How does a small protein grip a surface where charged groups sit right beside greasy ones? Covering nonpolar side chains is generally favorable, but a carboxylate or backbone carbonyl that loses its water needs a new partner. Our target, a LytR/AlgR family response regulator transcription factor from Alteromonadales, poses this problem across a patch of helix, strand and loops.

Here is the target: MLNTIIVDDEPLAHDVILHHLSAHKDINISGQYLNAKDALCALATSSIDLLFLDINMPELSGIALLKVLANRPQVIIISAYQEYALAGFELDVTDYLLKPVSAQRLEQALNKVRKKENT

And here is our first parent sequence, a 92-residue minibinder: PSARILRELRRALSTFYRHFYRLLPDGEAKRRLRRHFRRFMRENPGNLTEEAFLGSRFGRFVREQIRETGSETMRELFDLLLPRLRLIMAQA

In silico complex, binder last:
């Protein structure tokens, strides 16, 4: 079981991810957050294995959130903008997905997560 | 509906629009989607219900694009919008 949180300021974006994750029994959604502040609190107080993170959030961006994490989970960035893919590479995130997320691309990203968890 | 509920409805529809827009081919389809969305939001400032969306040129154009493309991602996004709108209205 991968303890997973979703961080995105758009409620419909959560709905899309949850819809696709319903096919993946090894994923446990332990929290959903609409802002970086609440997500940081959860990350500090819980054992989280996987983070779905929107980088385009008001106030504190997803990139800024990643830079302040001391012990970070595997990260899949989900973004409206392809131009931030270089930033994801520099932060060594597991994968980078464009919105709206398709079932196929999410499965590919999860397979990368699973490979790292098995090593 | 309250100002909070209207803001949530606008947010859900705007999120849907931005995501659906990215799925369309560049050119006329994107221009038509933008025009229909802007008109819908301007003409329905206090009536952003599922029924208003489905009856609008915006909603009809979205369904036309789903049929023409056969896109599973478009259809899934559309199918997720409708219960989100109902959920927001149920909070009123």
């Amino acid at each position: 079981m991968l303890n997973t949180i979703i961080v995105d300021d758009e409620p419909l974006a959560h709905d899309v991810i949850l819809h696709h994750l319903s096919a993946h029994k090894d994923i446990n959604i332990s929290g959903q957050y609409l802002n970086a502040k609440d997500a940081l609190c959860a990350l500090a107080t819980s054992s989280i294995d996987l983070l779905f993170l929107d980088i385009n959030m008001p106030e504190l961006s997803g990139i800024a959130l990643l830079k302040v994490l001391a012990n970070r989970p595997q990260v899949i960035i989900i973004s409206a903008y392809q131009e931030y893919a270089l930033a994801g590479f520099e932060l060594d995130v597991t994968d980078y997905l464009l919105k709206p997320v398709s079932a196929q691309r999410l499965e590919q990203a999860l397979n990368k997560v699973r490979k790292k968890e098995n090593t | 509906p309250s100002a909070r509920i209207l803001r949530e409805l606008r947010r859900a529809l705007s999120t849907f629009y931005r995501h659906f827009y990215r799925l369309l081919p560049d050119g006329e389809a994107k221009r038509r989607l933008r025009r229909h969305f802007r008109r819908f939001m301007r003409e329905n400032p206090g009536n952003l219900t599922e029924e208003a969306f489905l009856g609008s040129r915006f909603g009809r154009f979205v369904r036309e694009q789903i049929r023409e493309t056969g896109s599973e991602t478009m259809r899934e996004l559309f199918d997720l919008l409708l219960p989100r709108l109902r959920l927001i209205m149920a909070q009123a």

Every structure and binding effect we discuss is a computed estimate that only experiment could confirm. In the starting model, binder helix 1 runs past the target's Glu10, Ala80 and Pro100, while helix 5 meets the target helix bearing Asp15, Val16 and His19.

Is R22A a neutral change as far as binding goes? No, it is predicted to be severely detrimental. Arg22, on binder helix 1, rests against target Ala80 and hydrogen-bonds to its backbone. With alanine, no reliable complex emerges, suggesting that this sequence depends on the long arginine's reach.

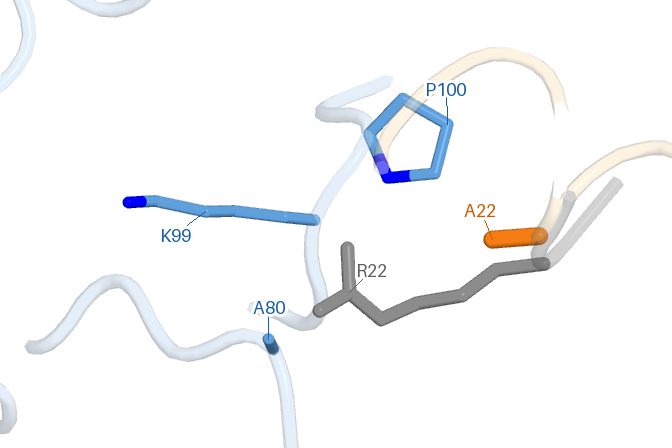
R22A is shown with the old side chain in gray, the new one in orange, and target Ala80, Lys99 and Pro100 in blue. Only one of the repeated predictions is pictured each time, with dashes for its possible hydrogen bonds; only those that persist from model to model count as bonds in the text.

Imagine a mutant differing from the parent sequence only by R22D. How would its affinity compare? It is predicted to be far lower. Again the binder cannot be placed with confidence. Aspartate is short and cannot donate a hydrogen bond to the backbone of target Ala80, so polarity alone seems insufficient.

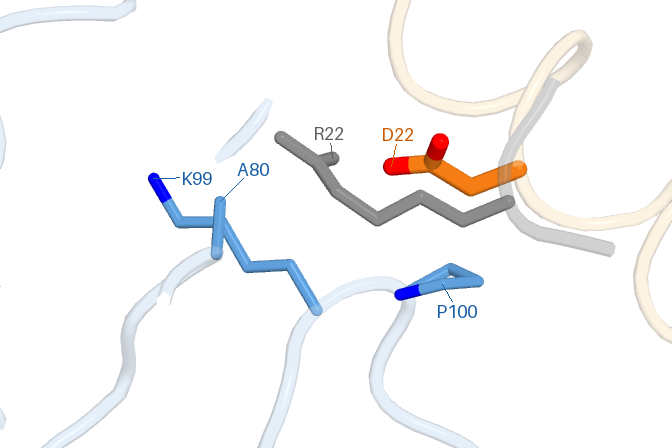
R22D is shown near target Ala80, Lys99 and Pro100.

How does T15H+E76D+L80F change affinity? It lowers predicted affinity sharply. In the parent sequence, Thr15 hydrogen-bonds to target Glu10 and touches Leu12, while binder Glu76 and Leu80 lean on the target helix around His19. The mutant has no dependable pose. Two new rings may crowd the interface, but we cannot separate the three mutations.

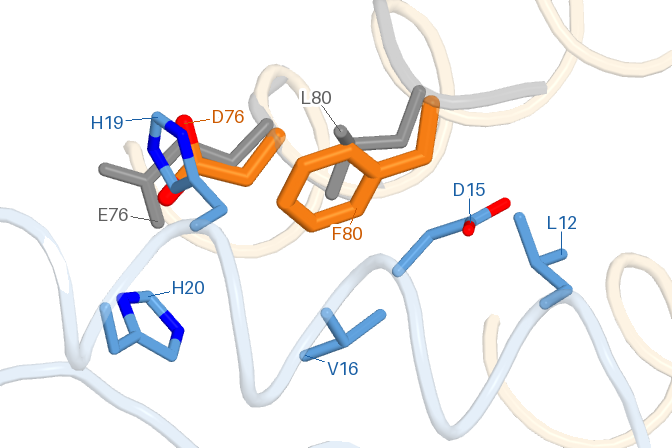
L80F and E76D are overlaid on the parent pose, beside target Asp15, Val16 and His19.

Should we expect H19L+R22F+L80F to leave binding intact, or change it? The prediction is a large change for the worse. Binder His19 normally hydrogen-bonds to target Glu10, and binder Arg22 to target Ala80. Neither replacement side chain can do so, which may contribute to the lack of a convincing complex, as may the extra bulk at binder position 80.

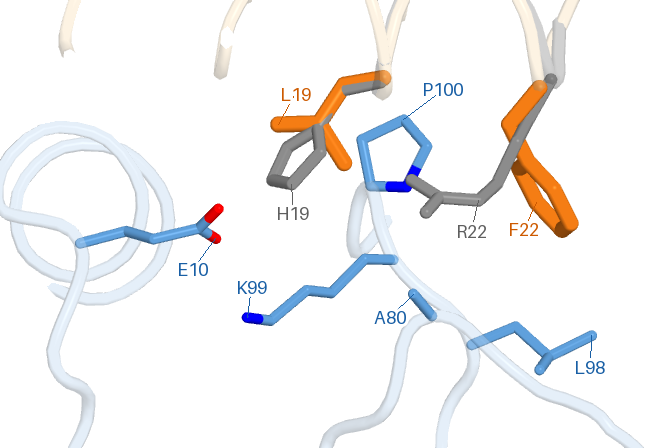
H19L and R22F are overlaid on the parent pose, near target Glu10, Ala80, Lys99 and Pro100.

Is R11Q+S14G+V62A neutral for binding? No, it is computed to be beneficial. On helix 1, Arg11 only grazes target Asp9 and Pro11, whereas Gln11 hydrogen-bonds to the Asp9 backbone. Binder positions 14 and 62 make no lasting target contact before or after, and Leu80 loses touch with target Asp15. The amide's new bond is a plausible cause, though it is not tested alone. This mutant becomes the parent sequence.

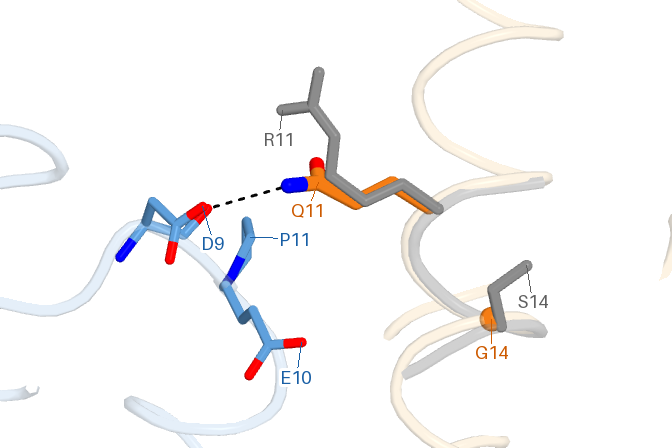
R11Q and S14G are shown with target Asp9, Glu10 and Pro11.

Picture this new parent carrying Q11F+R22A+L80I. How would its affinity compare? Modelled affinity is lower. Phe11 lies against target Asp9, Glu10 and Pro11, and Ile80 adds contact with target Asp15, but binder positions 11, 15 and 22 all lose their hydrogen bonds to the target. The added packing apparently fails to repay that loss.

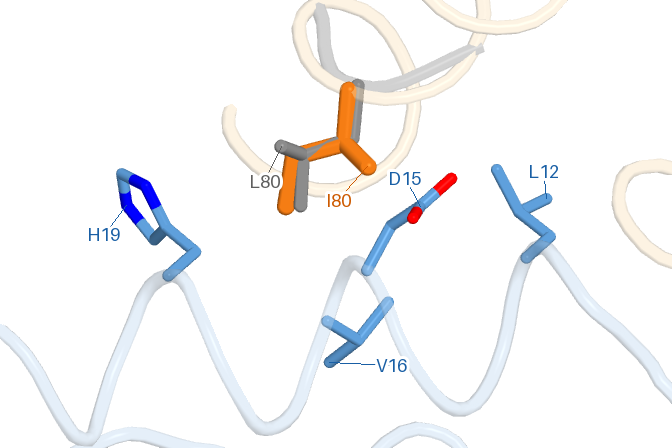
L80I is shown among target Leu12, Asp15, Val16 and His19.

What does E76S+L80M+R84H do to affinity? It probably lowers it greatly, going by the prediction. All three sit on helix 5, where Arg84 touches target Pro11 and forms a salt bridge with Asp15. Histidine, shorter and mostly uncharged, is an unlikely substitute, but without a trustworthy pose we cannot assign blame.

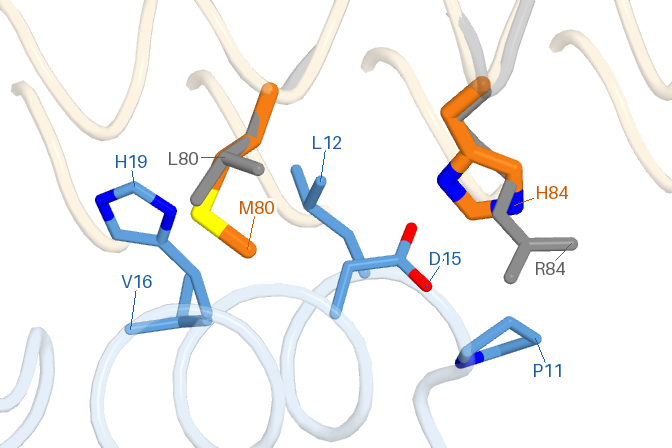
L80M and R84H are overlaid on the parent pose, near target Pro11, Asp15, Val16 and His19.

Would R18I leave binding intact? No, predicted binding becomes much worse. Arg18 on helix 1 forms a salt bridge with target Glu10, and with isoleucine there the model finds no settled arrangement. Since this mutation stands alone, we can reasonably infer that the charge pair matters.

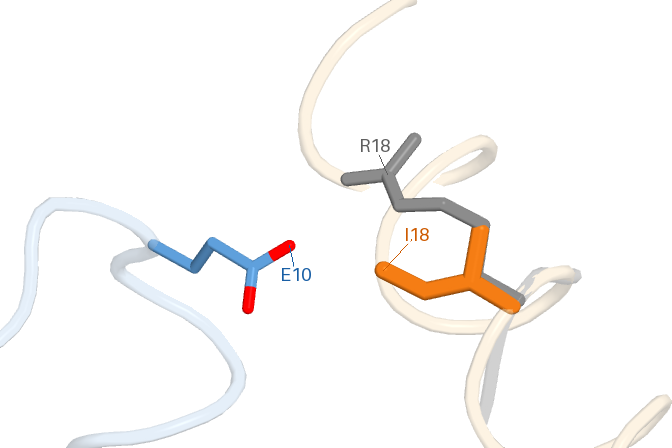
R18I is overlaid on the parent pose, opposite target Glu10.

Is H19M a neutral change? No, it is predicted to help binding. Binder His19 hydrogen-bonds to target Glu10 and lies against Lys99 and Pro100. Methionine gives up the bond, keeps the other two contacts and reaches target Ala13, while binder Leu80 regains target Asp15. A flexible nonpolar chain seems to suit this largely hydrocarbon niche. Met19 joins the parent sequence.

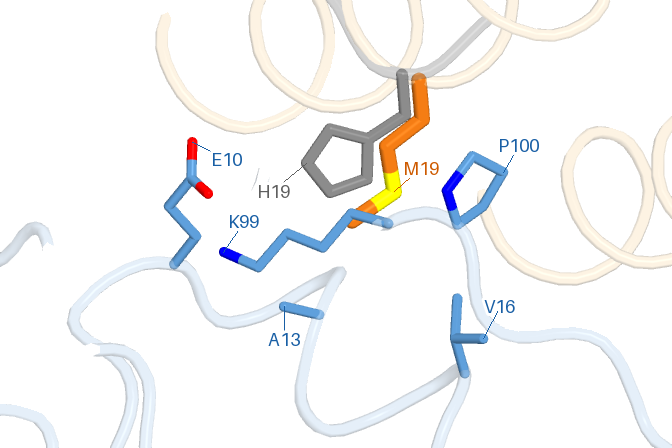
H19M is shown with target Glu10, Ala13, Lys99 and Pro100.

Suppose the only difference from that parent is Q11M+A12N+L81R. Where would affinity stand? It is computed to be far lower. Met11 loses the hydrogen bond to target Asp9, and binder positions 12 and 81 still only brush target Leu12. Elsewhere, binder Leu77 gains target Pro100 and binder Leu80 loses target Asp15. Both the missing bond and the polar groups near a leucine could be costly.

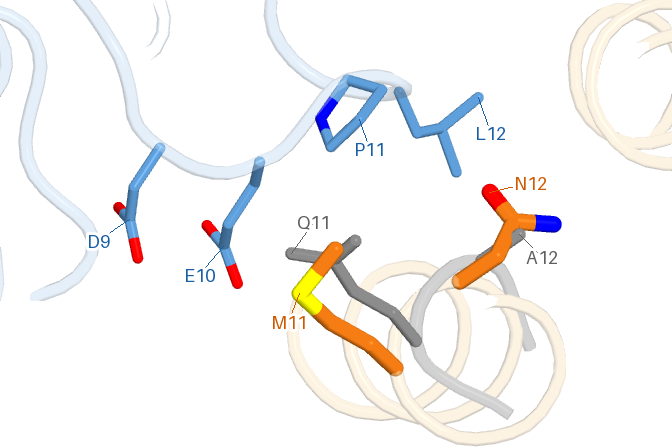
Q11M and A12N are shown along target Asp9, Glu10, Pro11 and Leu12.

How does L80R change affinity? Predicted affinity falls steeply. Binder Leu80 nestles against target Asp15, Val16 and His19. You might expect arginine to pair with that aspartate, yet no credible complex results. A compact hydrophobic side chain probably fits this helix face better than a long, charged one.

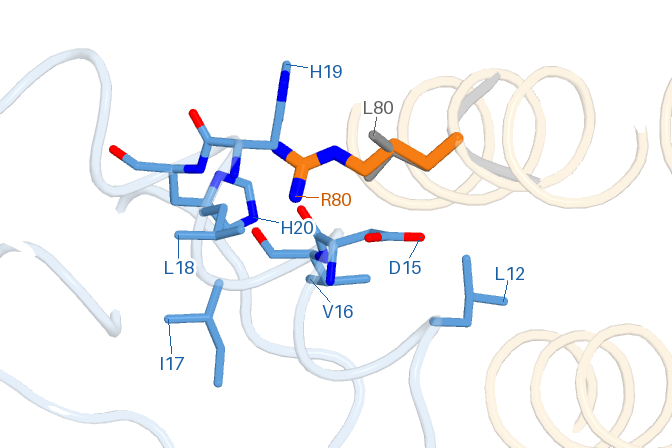
L80R is overlaid on the parent pose, against target Asp15, Val16 and His19.

Should Y17F+T73Q+P83K leave binding intact, or change it? It changes modelled binding for the better. On helix 5, Thr73 simply touches target Pro100, whereas the longer Gln73 hydrogen-bonds to that residue's backbone and contacts Ser102. Binder Arg22 stops packing against target Ala80 but still bonds to its backbone. Binder positions 17 and 83 have no steady target partner either way, so Gln73 is the likeliest contributor, though unproven. All three mutations are carried forward.

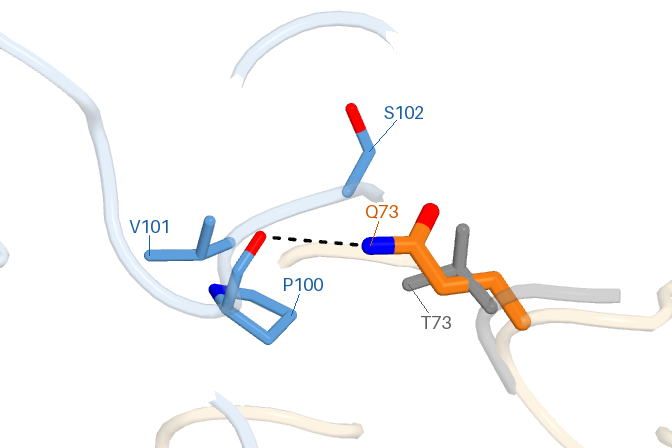
T73Q is shown beside target Pro100, Val101 and Ser102.

Is A12R+R22L+L80I neutral for binding? No, it is predicted to be very harmful. Binder Arg22 now bonds to the backbones of target Ala80 and Lys99, which leucine cannot do, and binder Arg12 would bring charge near target Leu12. The mutant's placement is uncertain, so both explanations are conjecture.

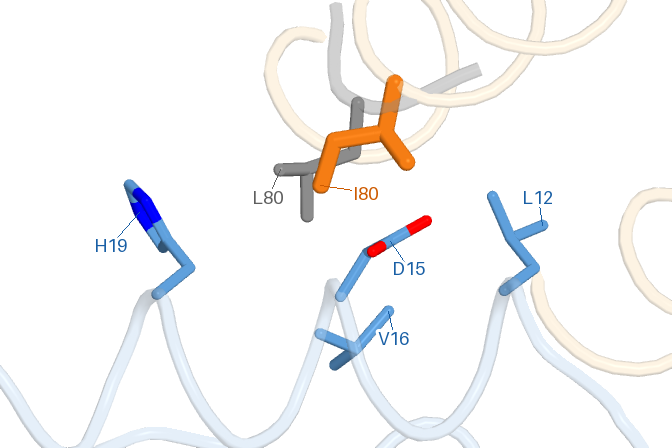
L80I is shown with target Leu12, Asp15, Val16 and His19.

Imagine the parent sequence with M19F+R22A+L81F. How would its affinity compare? Predicted affinity is roughly unchanged. Ala22 forfeits the backbone bonds, but Phe19 keeps methionine's contacts and adds target Val16, while Phe81 settles against target Leu12. Extra nonpolar packing may offset the loss, so Arg22 appears dispensable in some settings. We keep the parent sequence.

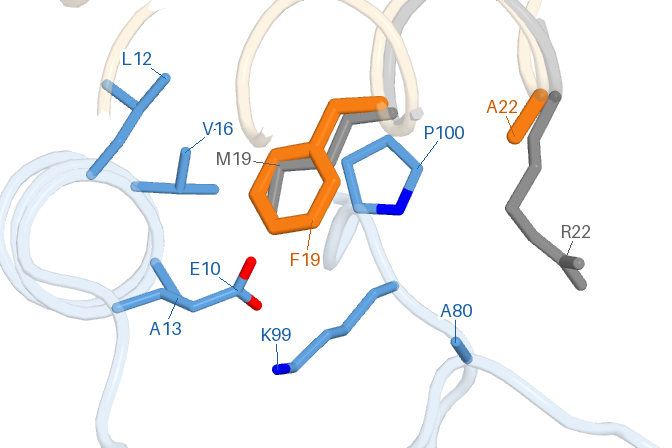
M19F and R22A are shown near target Ala13, Val16, Ala80, Lys99 and Pro100.

How does L77M change affinity? It is expected to stay about the same. Leu77 on helix 5 scarcely reaches target Leu12 and Val16. Methionine makes firmer contact with Val16, but that brings no evident benefit, and the mutation is not retained.

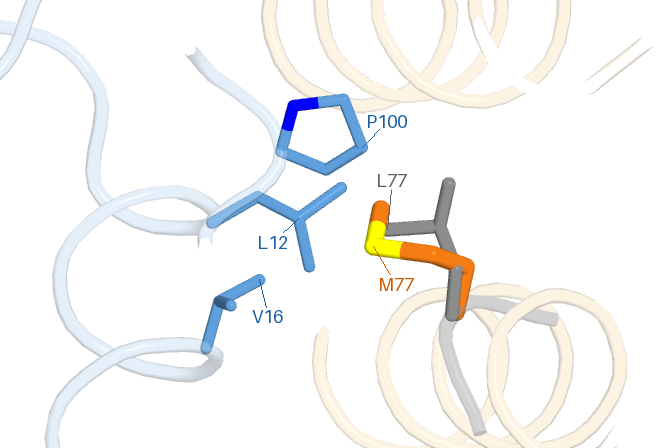
L77M is shown with target Leu12, Val16 and Pro100.

Should we expect A12W+E76L+R84K to preserve binding, or alter it? Computed binding is much worse. Trp12 covers target Pro11 and Leu12, Leu76 keeps contact with target His19, and helix 1 gains further packing. However, Lys84 holds neither target Pro11 nor the Asp15 salt bridge, and binder Leu80 loses target His19. Arginine's reach may matter beyond its charge, though the lysine is not tested alone.

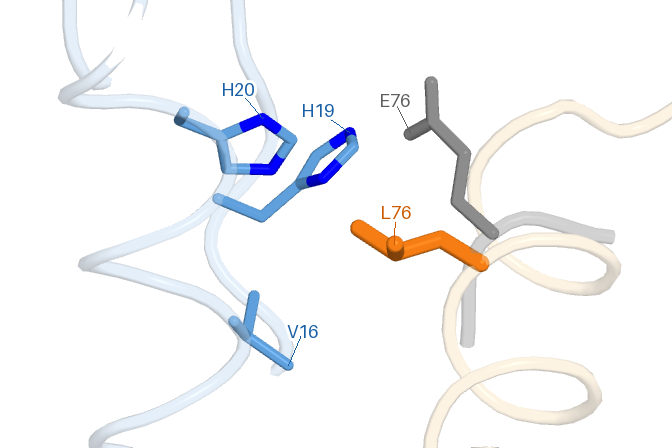
E76L is shown beside target Val16, His19 and His20.

Is Q11D+Q73A+R84Y a neutral change? No, it is strongly detrimental to predicted binding. It replaces both glutamines that bond to the target backbone, at Asp9 and Pro100, along with the arginine paired with target Asp15. Binder Asp11 might also repel the acidic loop, but there is no well-defined complex in which to check.

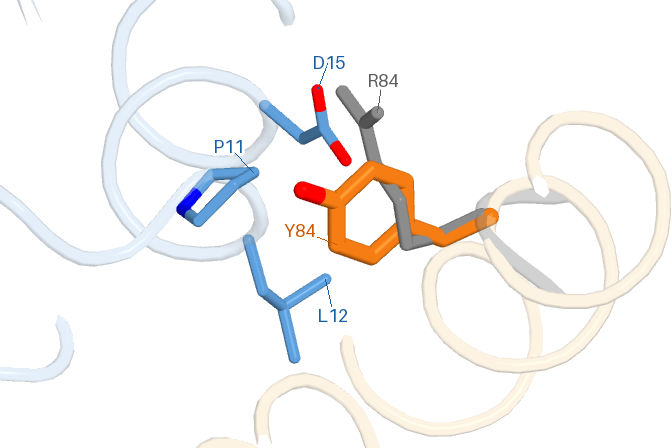
R84Y is overlaid on the parent pose, near target Pro11, Leu12 and Asp15.

The best design overall therefore carries R11Q+S14G+Y17F+H19M+V62A+T73Q+P83K. Its interface is modelled with confidence, and it is predicted to bind far better than the start.

Its sequence is: PSARILRELRQALGTFFRMFYRLLPDGEAKRRLRRHFRRFMRENPGNLTEEAFLGSRFGRFAREQIRETGSEQMRELFDLLLKRLRLIMAQA

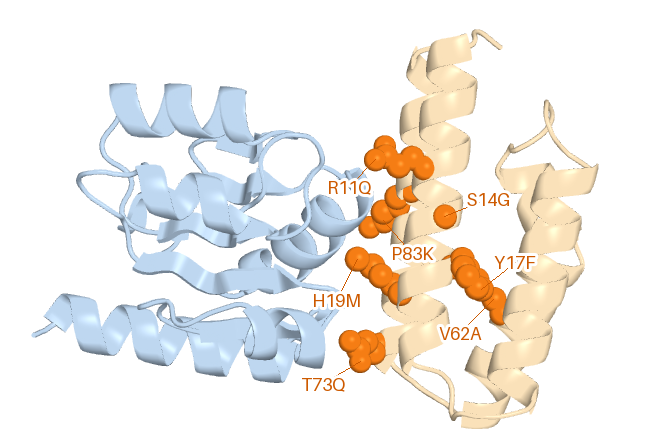
The final complex shows the target in pale blue and the binder in pale orange, with side chains that differ from the start as orange spheres.

So what does this target want? On binder helix 1, the predictions favor polar partners for the acidic loop: Gln11 for the backbone of target Asp9, and Thr15 and Arg18 for target Glu10. Beside them they favor nonpolar Met19 and Leu23 against target Pro100, with Arg22 donating hydrogen bonds to the target backbone. On helix 5, they favor Gln73 at the backbone of target Pro100, Glu76 against target His19, hydrophobic Leu80 over target Val16, and Arg84 paired with target Asp15.

The predictions argue against removing the salt bridge at binder position 18, putting arginine at 80, or shortening Arg22 without compensating packing. The evidence at binder positions 11, 15, 73, 76 and 84 comes only from combined mutations, and Leu23 is never varied, so hold those preferences more loosely.